User: The target is an OmpR/PhoB-type domain-containing protein from Acetobacteraceae.

Target sequence: MSVMQDEIYRVGKLSLDIGRHVLSGPRGEVLLAPVPFRIMEKLMRREGVIQSQDAITQAIWSDPDDEPDDPGRVIREKISKLRGLICLIGTDGRGRVEIRNERECGYYVSVRKQG

Starting nanobody: QVQLVESGGGLVQPGGSLRLSCAASGFRFSSFTDGLIGWFRQAPGQGLEAVAAIGLRYRVRYYADSVKGRFTISRDNSKNTLYLQMNSLRAEDTAVYYCAADTRDFSVLPSFYSYWGQGTLVTVSS

Predicted structure:
Amino acid sequence: MSVMQDEIYRVGKLSLDIGRHVLSGPRGEVLLAPVPFRIMEKLMRREGVIQSQDAITQAIWSDPDDEPDDPGRVIREKISKLRGLICLIGTDGRGRVEIRNERECGYYVSVRKQG
Amino acid sequence: QVQLVESGGGLVQPGGSLRLSCAASGFRFSSFTDGLIGWFRQAPGQGLEAVAAIGLRYRVRYYADSVKGRFTISRDNSKNTLYLQMNSLRAEDTAVYYCAADTRDFSVLPSFYSYWGQGTLVTVSS
């Protein structure tokens, strides 16, 4: 672990502490396991930017020999859990951070503008 | 057979403190991969409201906006017991407090919770 930076990604009222793997919001925080951490790291680095399944796969399993047979299924499962965690620790209504799926393009994070 | 038994409720003055306990039997917190155990409350004439929750395996804690900074949820896996430390109590905290567990999801909606205690009354009054 590098000690040269305390890098934190922020989207809406959520923050991800890169060094500690902690996702925090107004109502709580969670220590993310490695795979969900890499997903959130990829998505929260650039709010609103669609990340393809291939881009997310490479962020999680940089060595192709470590890639599971069905990376899309693993990603969907972890995103389902991440959505629950975000709902739990985040804010309701306007300002809520969401992981959105753009059909056939990939995933991105956004901040809800309407309550 | 799963049982959740709350204790520690009572009458307390505004600004005071109480500590609630929930002893679990028939399951171990450590036996689950997902889910939450936590506290709900119901004031007279109101619906159930989530107060605080802690992950059964994931390292997650949740607090309702109305209690954050005043209440602290914790657990002791060796005693299979959940705690709620309630500080700076207010009249609006008066309610029956229920311990509840959901082994499947990270929701604070009461309908997701399969296991419920019988409740303990907390009254905050002068």

Model: Every structure and binding effect here is a computational prediction, not a measurement.

User: Numbering sequentially along each chain, the first trial changes the binder's tyrosine 58 to glutamine and arginine 61 to lysine, both in CDR2. Is that beneficial, detrimental, or neutral?

Model: The starting nanobody has no reliable placement on the target, so neither residue has assignable contacts. The pair is predicted to be detrimental. The variant's placement is also uncertain, leaving the loss unexplained.

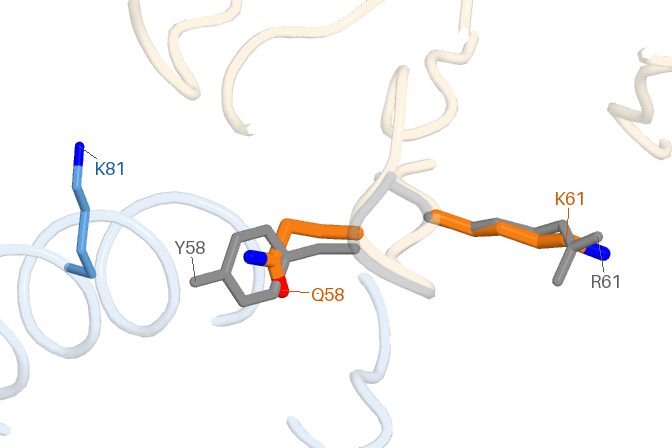
Tyrosine 58 to glutamine and arginine 61 to lysine with target Lys81, showing old side chains in gray, new ones in orange and target residues in blue. Dashes in these pictures mark polar contacts in a single prediction; the text follows the consensus of the predictions, so the two can differ.

User: Is valine 60 to tryptophan in CDR2, with phenylalanine 106 to valine in CDR3, an improvement or a regression?

Model: Their original contacts are likewise unknown. A predicted regression. One side chain grows and the other shrinks, but no dependable pose shows which matters.

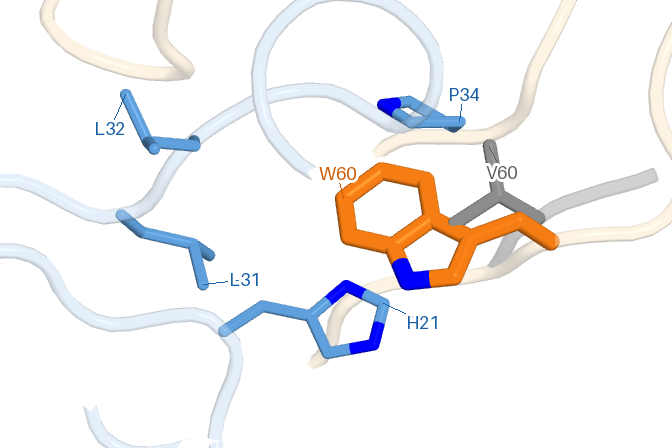
Valine 60 to tryptophan, with the old binder laid onto the new pose near target His21, Leu31, Leu32 and Pro34.

User: Does arginine 59 to glutamate, in CDR2, improve or worsen binding?

Model: Arg59 has no assignable partner. The replacement worsens predicted binding. It reverses a charge, but the complex remains too uncertain to tie that to any target residue.

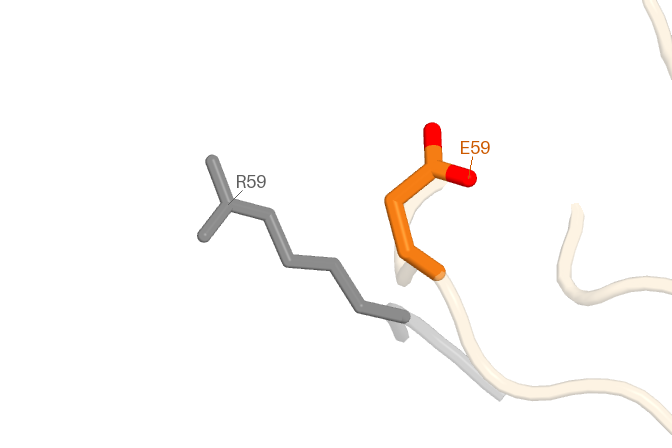
Arginine 59 to glutamate, with the old binder laid onto the new pose and no target residue close enough to draw.

User: Give me a call on the binder's arginine 61 to leucine: keep, cut, or indifferent?

Model: What Arg61 touches is unresolved. Cut; modelled binding worsens. This position may prefer a polar side chain, though there is still no trustworthy pose to support that.

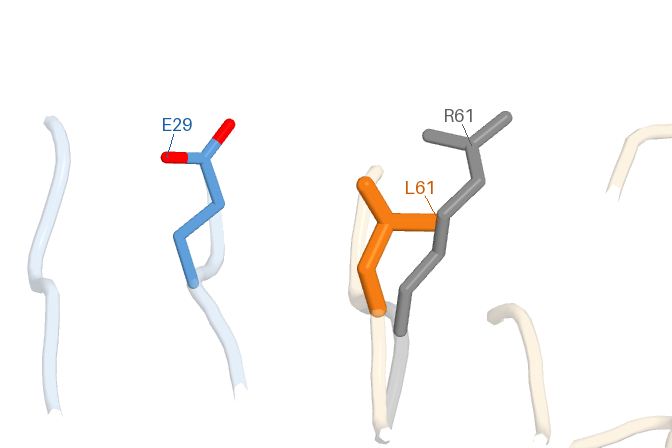
Arginine 61 to leucine, with target Glu29.

User: Do arginine 61 to glutamine and tyrosine 62 to tryptophan, in CDR2, give stronger binding than the parent sequence?

Model: Neither original residue has defined contacts. No, predicted binding weakens. Placement stays doubtful, and the two effects cannot be separated.

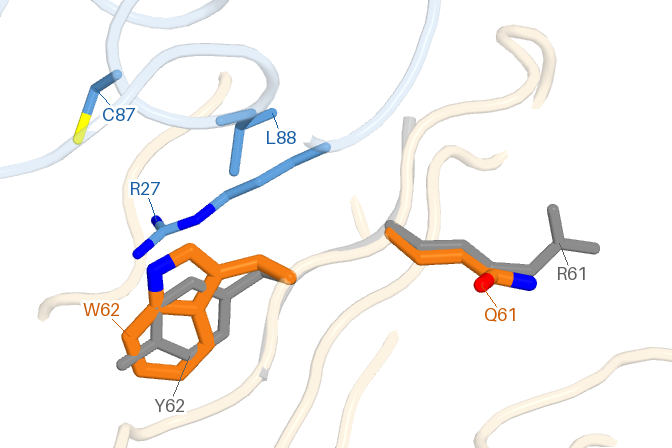
Arginine 61 to glutamine and tyrosine 62 to tryptophan, with the old binder laid onto the new pose near target Arg27, Cys87 and Leu88.

User: Does the binder stick better on changing its arginine 61 to serine and phenylalanine 106 to tryptophan?

Model: Again, the old contacts are undefined. No, computed binding stays roughly where it was. With both designs poorly placed, the tie says little about either position. The start remains the parent sequence.

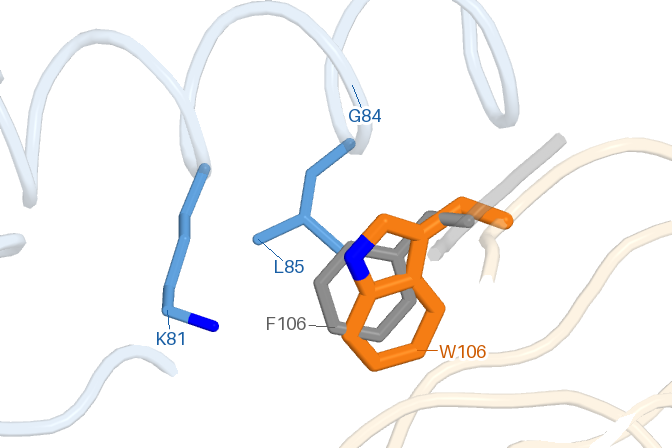
Phenylalanine 106 to tryptophan, with target Lys81, Gly84 and Leu85.

User: Choose a label for threonine 33 to serine in CDR1 plus phenylalanine 112 to leucine in CDR3: beneficial, detrimental, or neutral.

Model: Neither old residue has a known partner. Beneficial, by a large predicted margin, and this becomes the parent sequence. The binder now has a credible pose, yet neither Ser33 nor Leu112 touches the target consistently. The smaller side chains may help the loops settle, but neither can be credited alone.

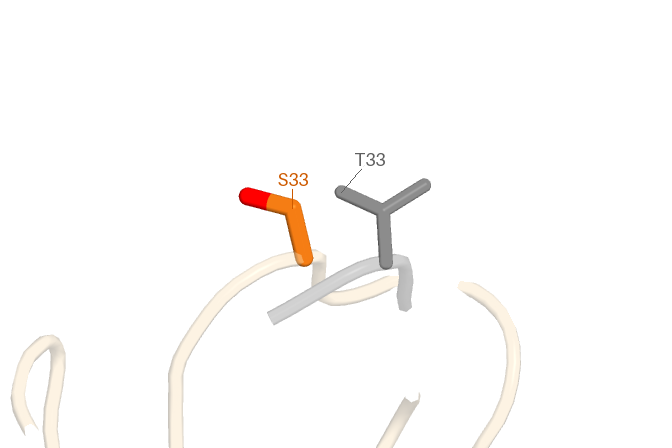
Threonine 33 to serine, with no target residue within drawing range.

User: Is the binder's phenylalanine 106 to methionine an improvement or a regression?

Model: Phe106 now rests against Gly84, Leu85 and Leu88 on a target helix. A large predicted regression. Met106 only grazes those residues. Glycine leaves an open patch on a helix, which a flat ring probably covers better than a flexible chain does.

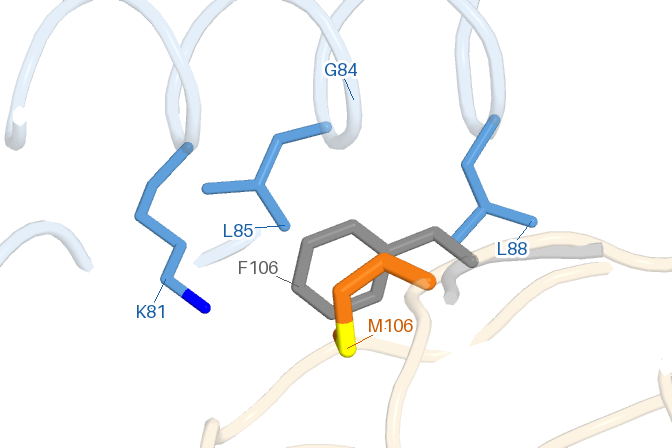
Phenylalanine 106 to methionine, with target Lys81, Gly84, Leu85 and Leu88.

User: Do the binder replacements tyrosine 62 to glutamine and phenylalanine 106 to tryptophan improve or worsen binding?

Model: Tyr62 lies against target Arg27 and Leu88, and Phe106 against target Gly84, Leu85 and Leu88. They greatly worsen predicted binding, and the pose becomes unreliable. Losing the tyrosine ring, crowding the helix with tryptophan, or both could be responsible.

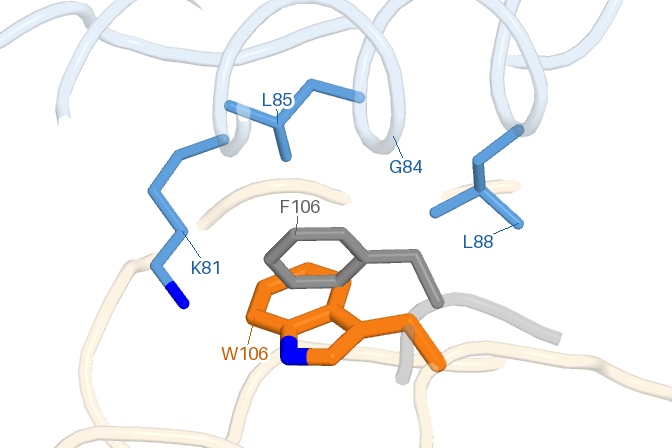
Phenylalanine 106 to tryptophan, with the variant laid onto the earlier pose beside target Lys81, Gly84, Leu85 and Leu88.

User: Keep, cut, or indifferent on the binder's arginine 59 to isoleucine?

Model: Arg59 packs against Leu31 on a target strand, and their backbones share a hydrogen bond. Cut; predicted binding worsens. Ile59 retains both interactions, but binder Val60 loses its packing with target Leu88, and binder Lys68 loses its hydrogen bond to the backbone of target Gly25. The replacement may shift how the binder sits.

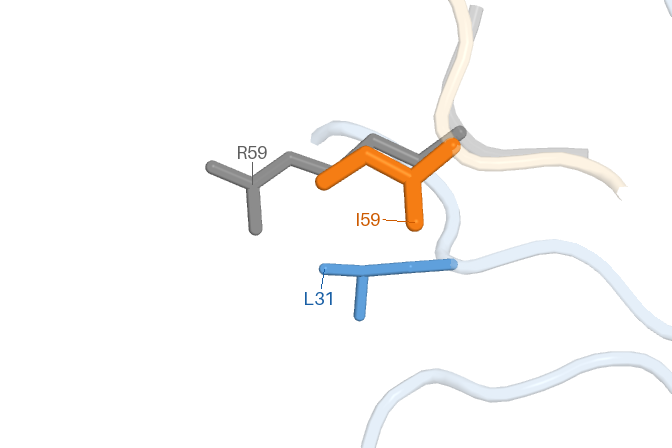
Arginine 59 to isoleucine, with target Leu31.

User: Does the binder's phenylalanine 106 to glutamine bring stronger binding?

Model: Phe106 covers target Gly84, Leu85 and Leu88. No, modelled binding weakens sharply, and the binder can no longer be placed with confidence. A polar amide is probably a poor match for this nonpolar patch.

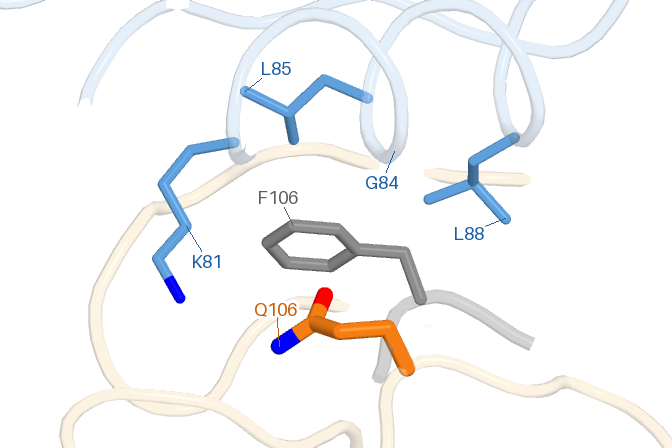
Phenylalanine 106 to glutamine, with the variant laid onto the earlier pose beside target Lys81, Gly84, Leu85 and Leu88.

User: Does the binder stick better on changing its phenylalanine 106 to histidine?

Model: The original ring sits on that same helical patch. No, predicted binding is far worse, with no dependable pose. Histidine is aromatic but smaller and more polar, which suggests that a ring alone is not enough.

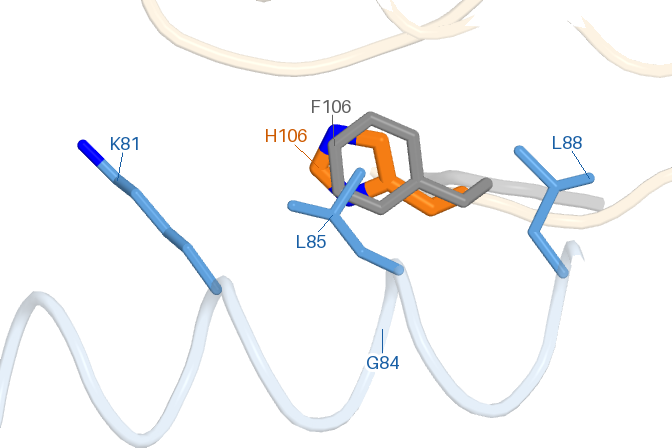
Phenylalanine 106 to histidine, with target Lys81, Gly84, Leu85 and Leu88.

User: Is isoleucine 37 to methionine in CDR1, with tyrosine 58 to glutamate in CDR2, beneficial, detrimental, or neutral?

Model: Ile37 has no lasting target contact, and Tyr58 only brushes target Lys81 and Leu85. Beneficial in the prediction, so both replacements join the parent sequence. Glu58 packs against target Lys81 and forms a salt bridge with it, while Met37 gains no steady contact. The charge pairing is a plausible reason, although this trial does not isolate it.

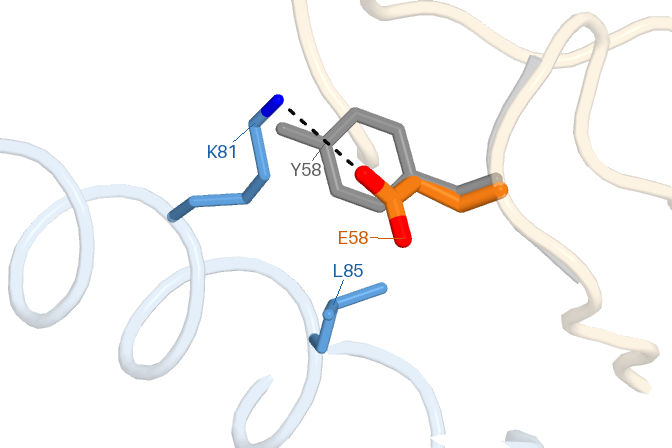
Tyrosine 58 to glutamate, with target Lys81 and Leu85.

User: Is aspartate 105 to serine, in CDR3, an improvement or a regression?

Model: Asp105 makes no consistent contact with the target. A predicted improvement, and it is carried forward. Ser105 makes none either, so contacts do not explain the gain. Removing a charge next to binder Phe106 might help that loop sit favorably.

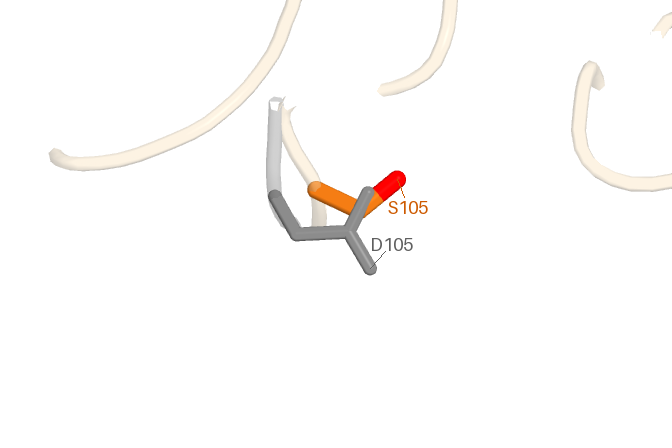
Aspartate 105 to serine, with no target residue near enough to show.

User: Do arginine 59 to isoleucine in CDR2 and valine 108 to isoleucine in CDR3 improve or worsen binding?

Model: Arg59 has its backbone bond and packing with target Leu31, while Val108 lightly touches target Leu88. They worsen computed binding. Both isoleucines preserve those contacts, so the extra bulk at 108 adds no evident packing. The earlier loss with Ile59 alone makes it the likelier cause.

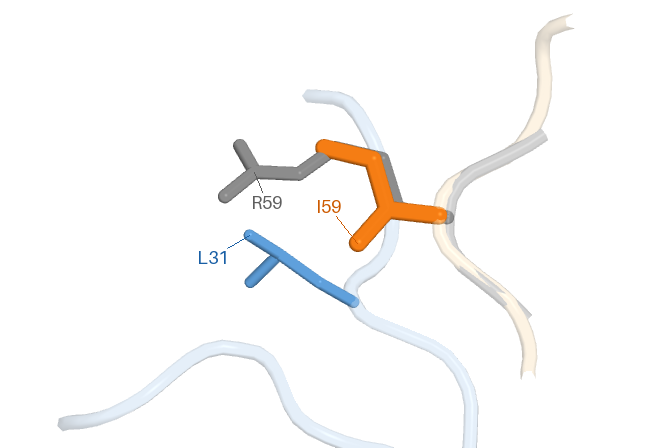
Arginine 59 to isoleucine, beside target Leu31.

User: What is the call on the binder's serine 33 to glycine with arginine 59 to glycine: keep, cut, or indifferent?

Model: In the current parent sequence, the Ser33 backbone hydrogen-bonds to target Lys81, and Arg59 still engages target Leu31. Cut; predicted binding is much worse. Gly33 has no stable contact, and Gly59 keeps the backbone bond but loses the packing. Binder Glu58 and Phe106 also stop packing against target Lys81. Two glycines may loosen the loops, though their separate shares are unknown.

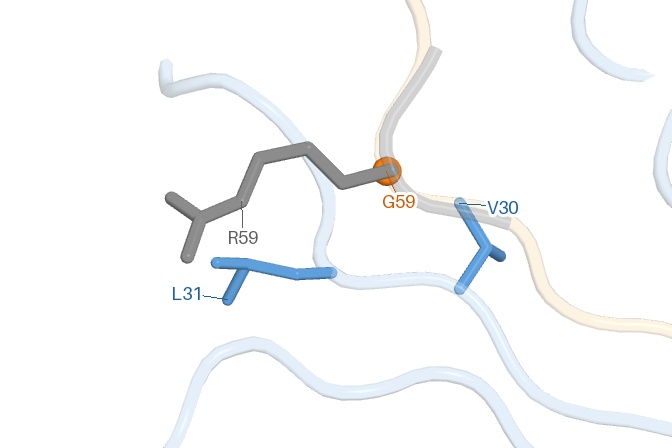
Arginine 59 to glycine, with target Val30 and Leu31.

User: Do the binder's serine 33 to arginine and arginine 59 to tryptophan bring stronger binding?

Model: The old residues contact target Lys81 and Leu31, respectively. No, binding is expected to weaken. Trp59 keeps the backbone bond and packing with Leu31, but Arg33 merely skims Lys81, without the hydrogen bond. Placing a positive charge near that lysine may be costly, and the tryptophan could also contribute.

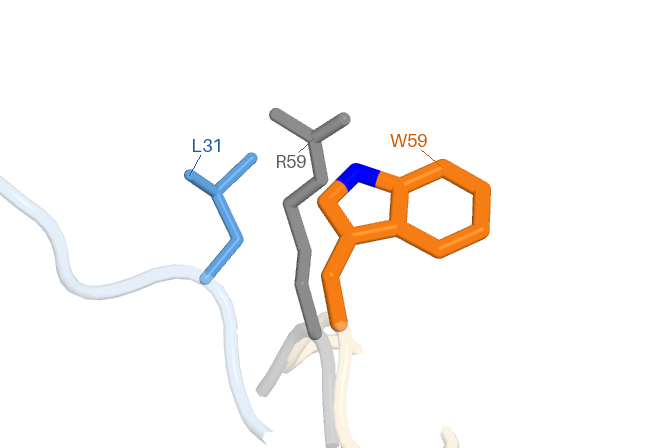
Arginine 59 to tryptophan, with target Leu31.

User: In this parent sequence, does phenylalanine 106 to glutamine make the binder stick better?

Model: Phe106 here lies against target Lys81, Gly84 and Leu85. No, predicted binding is again far worse, and the pose becomes uncertain. The intervening gains apparently cannot make up for losing the hydrophobic ring.

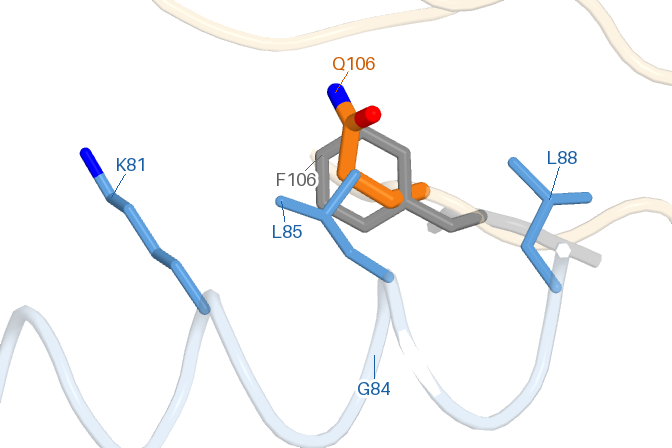
Phenylalanine 106 to glutamine, with the variant superposed on the earlier pose near target Lys81, Gly84, Leu85 and Leu88.

User: Which design ranks best overall?

Model: The one combining threonine 33 to serine, isoleucine 37 to methionine, tyrosine 58 to glutamate, aspartate 105 to serine and phenylalanine 112 to leucine. It is predicted to bind far better than the start, with a confidently modelled interface.

Final sequence: QVQLVESGGGLVQPGGSLRLSCAASGFRFSSFSDGLMGWFRQAPGQGLEAVAAIGLRERVRYYADSVKGRFTISRDNSKNTLYLQMNSLRAEDTAVYYCAADTRSFSVLPSLYSYWGQGTLVTVSS

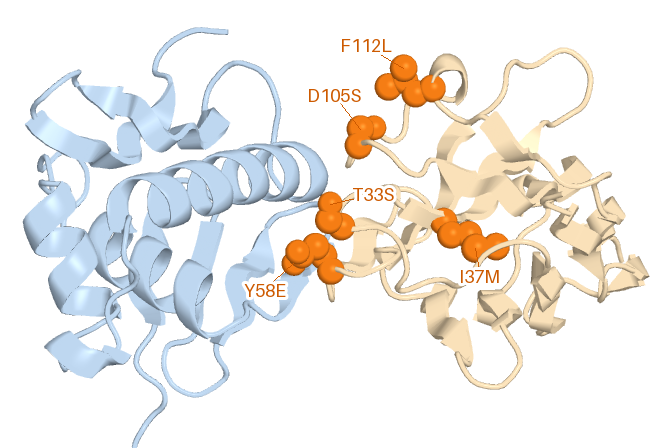
The whole final complex, with the target pale blue, the binder pale orange and side chains that differ from the start as orange spheres.

User: What does this target want from a binder?

Model: The predictions favor gripping both a strand and a helix. Along the strand and its adjoining loop, binder Arg59, Arg61 and Tyr63 pair backbone to backbone with target Leu31, Glu29 and Arg27, respectively. Binder Lys68 hydrogen-bonds to the backbone of target Gly25 and Pro26.

On the helix, they favor hydrophobic cover. Binder Phe106 sits over target Lys81, Gly84 and Leu85, while binder Leu36, Val60 and Tyr62 gather around target Leu88. Acidic side chains at binder positions 34 and 58 form salt bridges with target Lys81, which also bonds to the backbone of binder Ser33. Binder Met37, Ser105 and Leu112 belong to the favored design without steady contacts, though only Ser105 is tested alone.

The predictions argue against flexible or polar substitutes for binder Phe106, and against replacing binder Arg59 even when its backbone bond survives. On the weaker evidence of paired replacements, they also favor keeping the binder's Tyr62 and avoiding glycine or arginine at its position 33.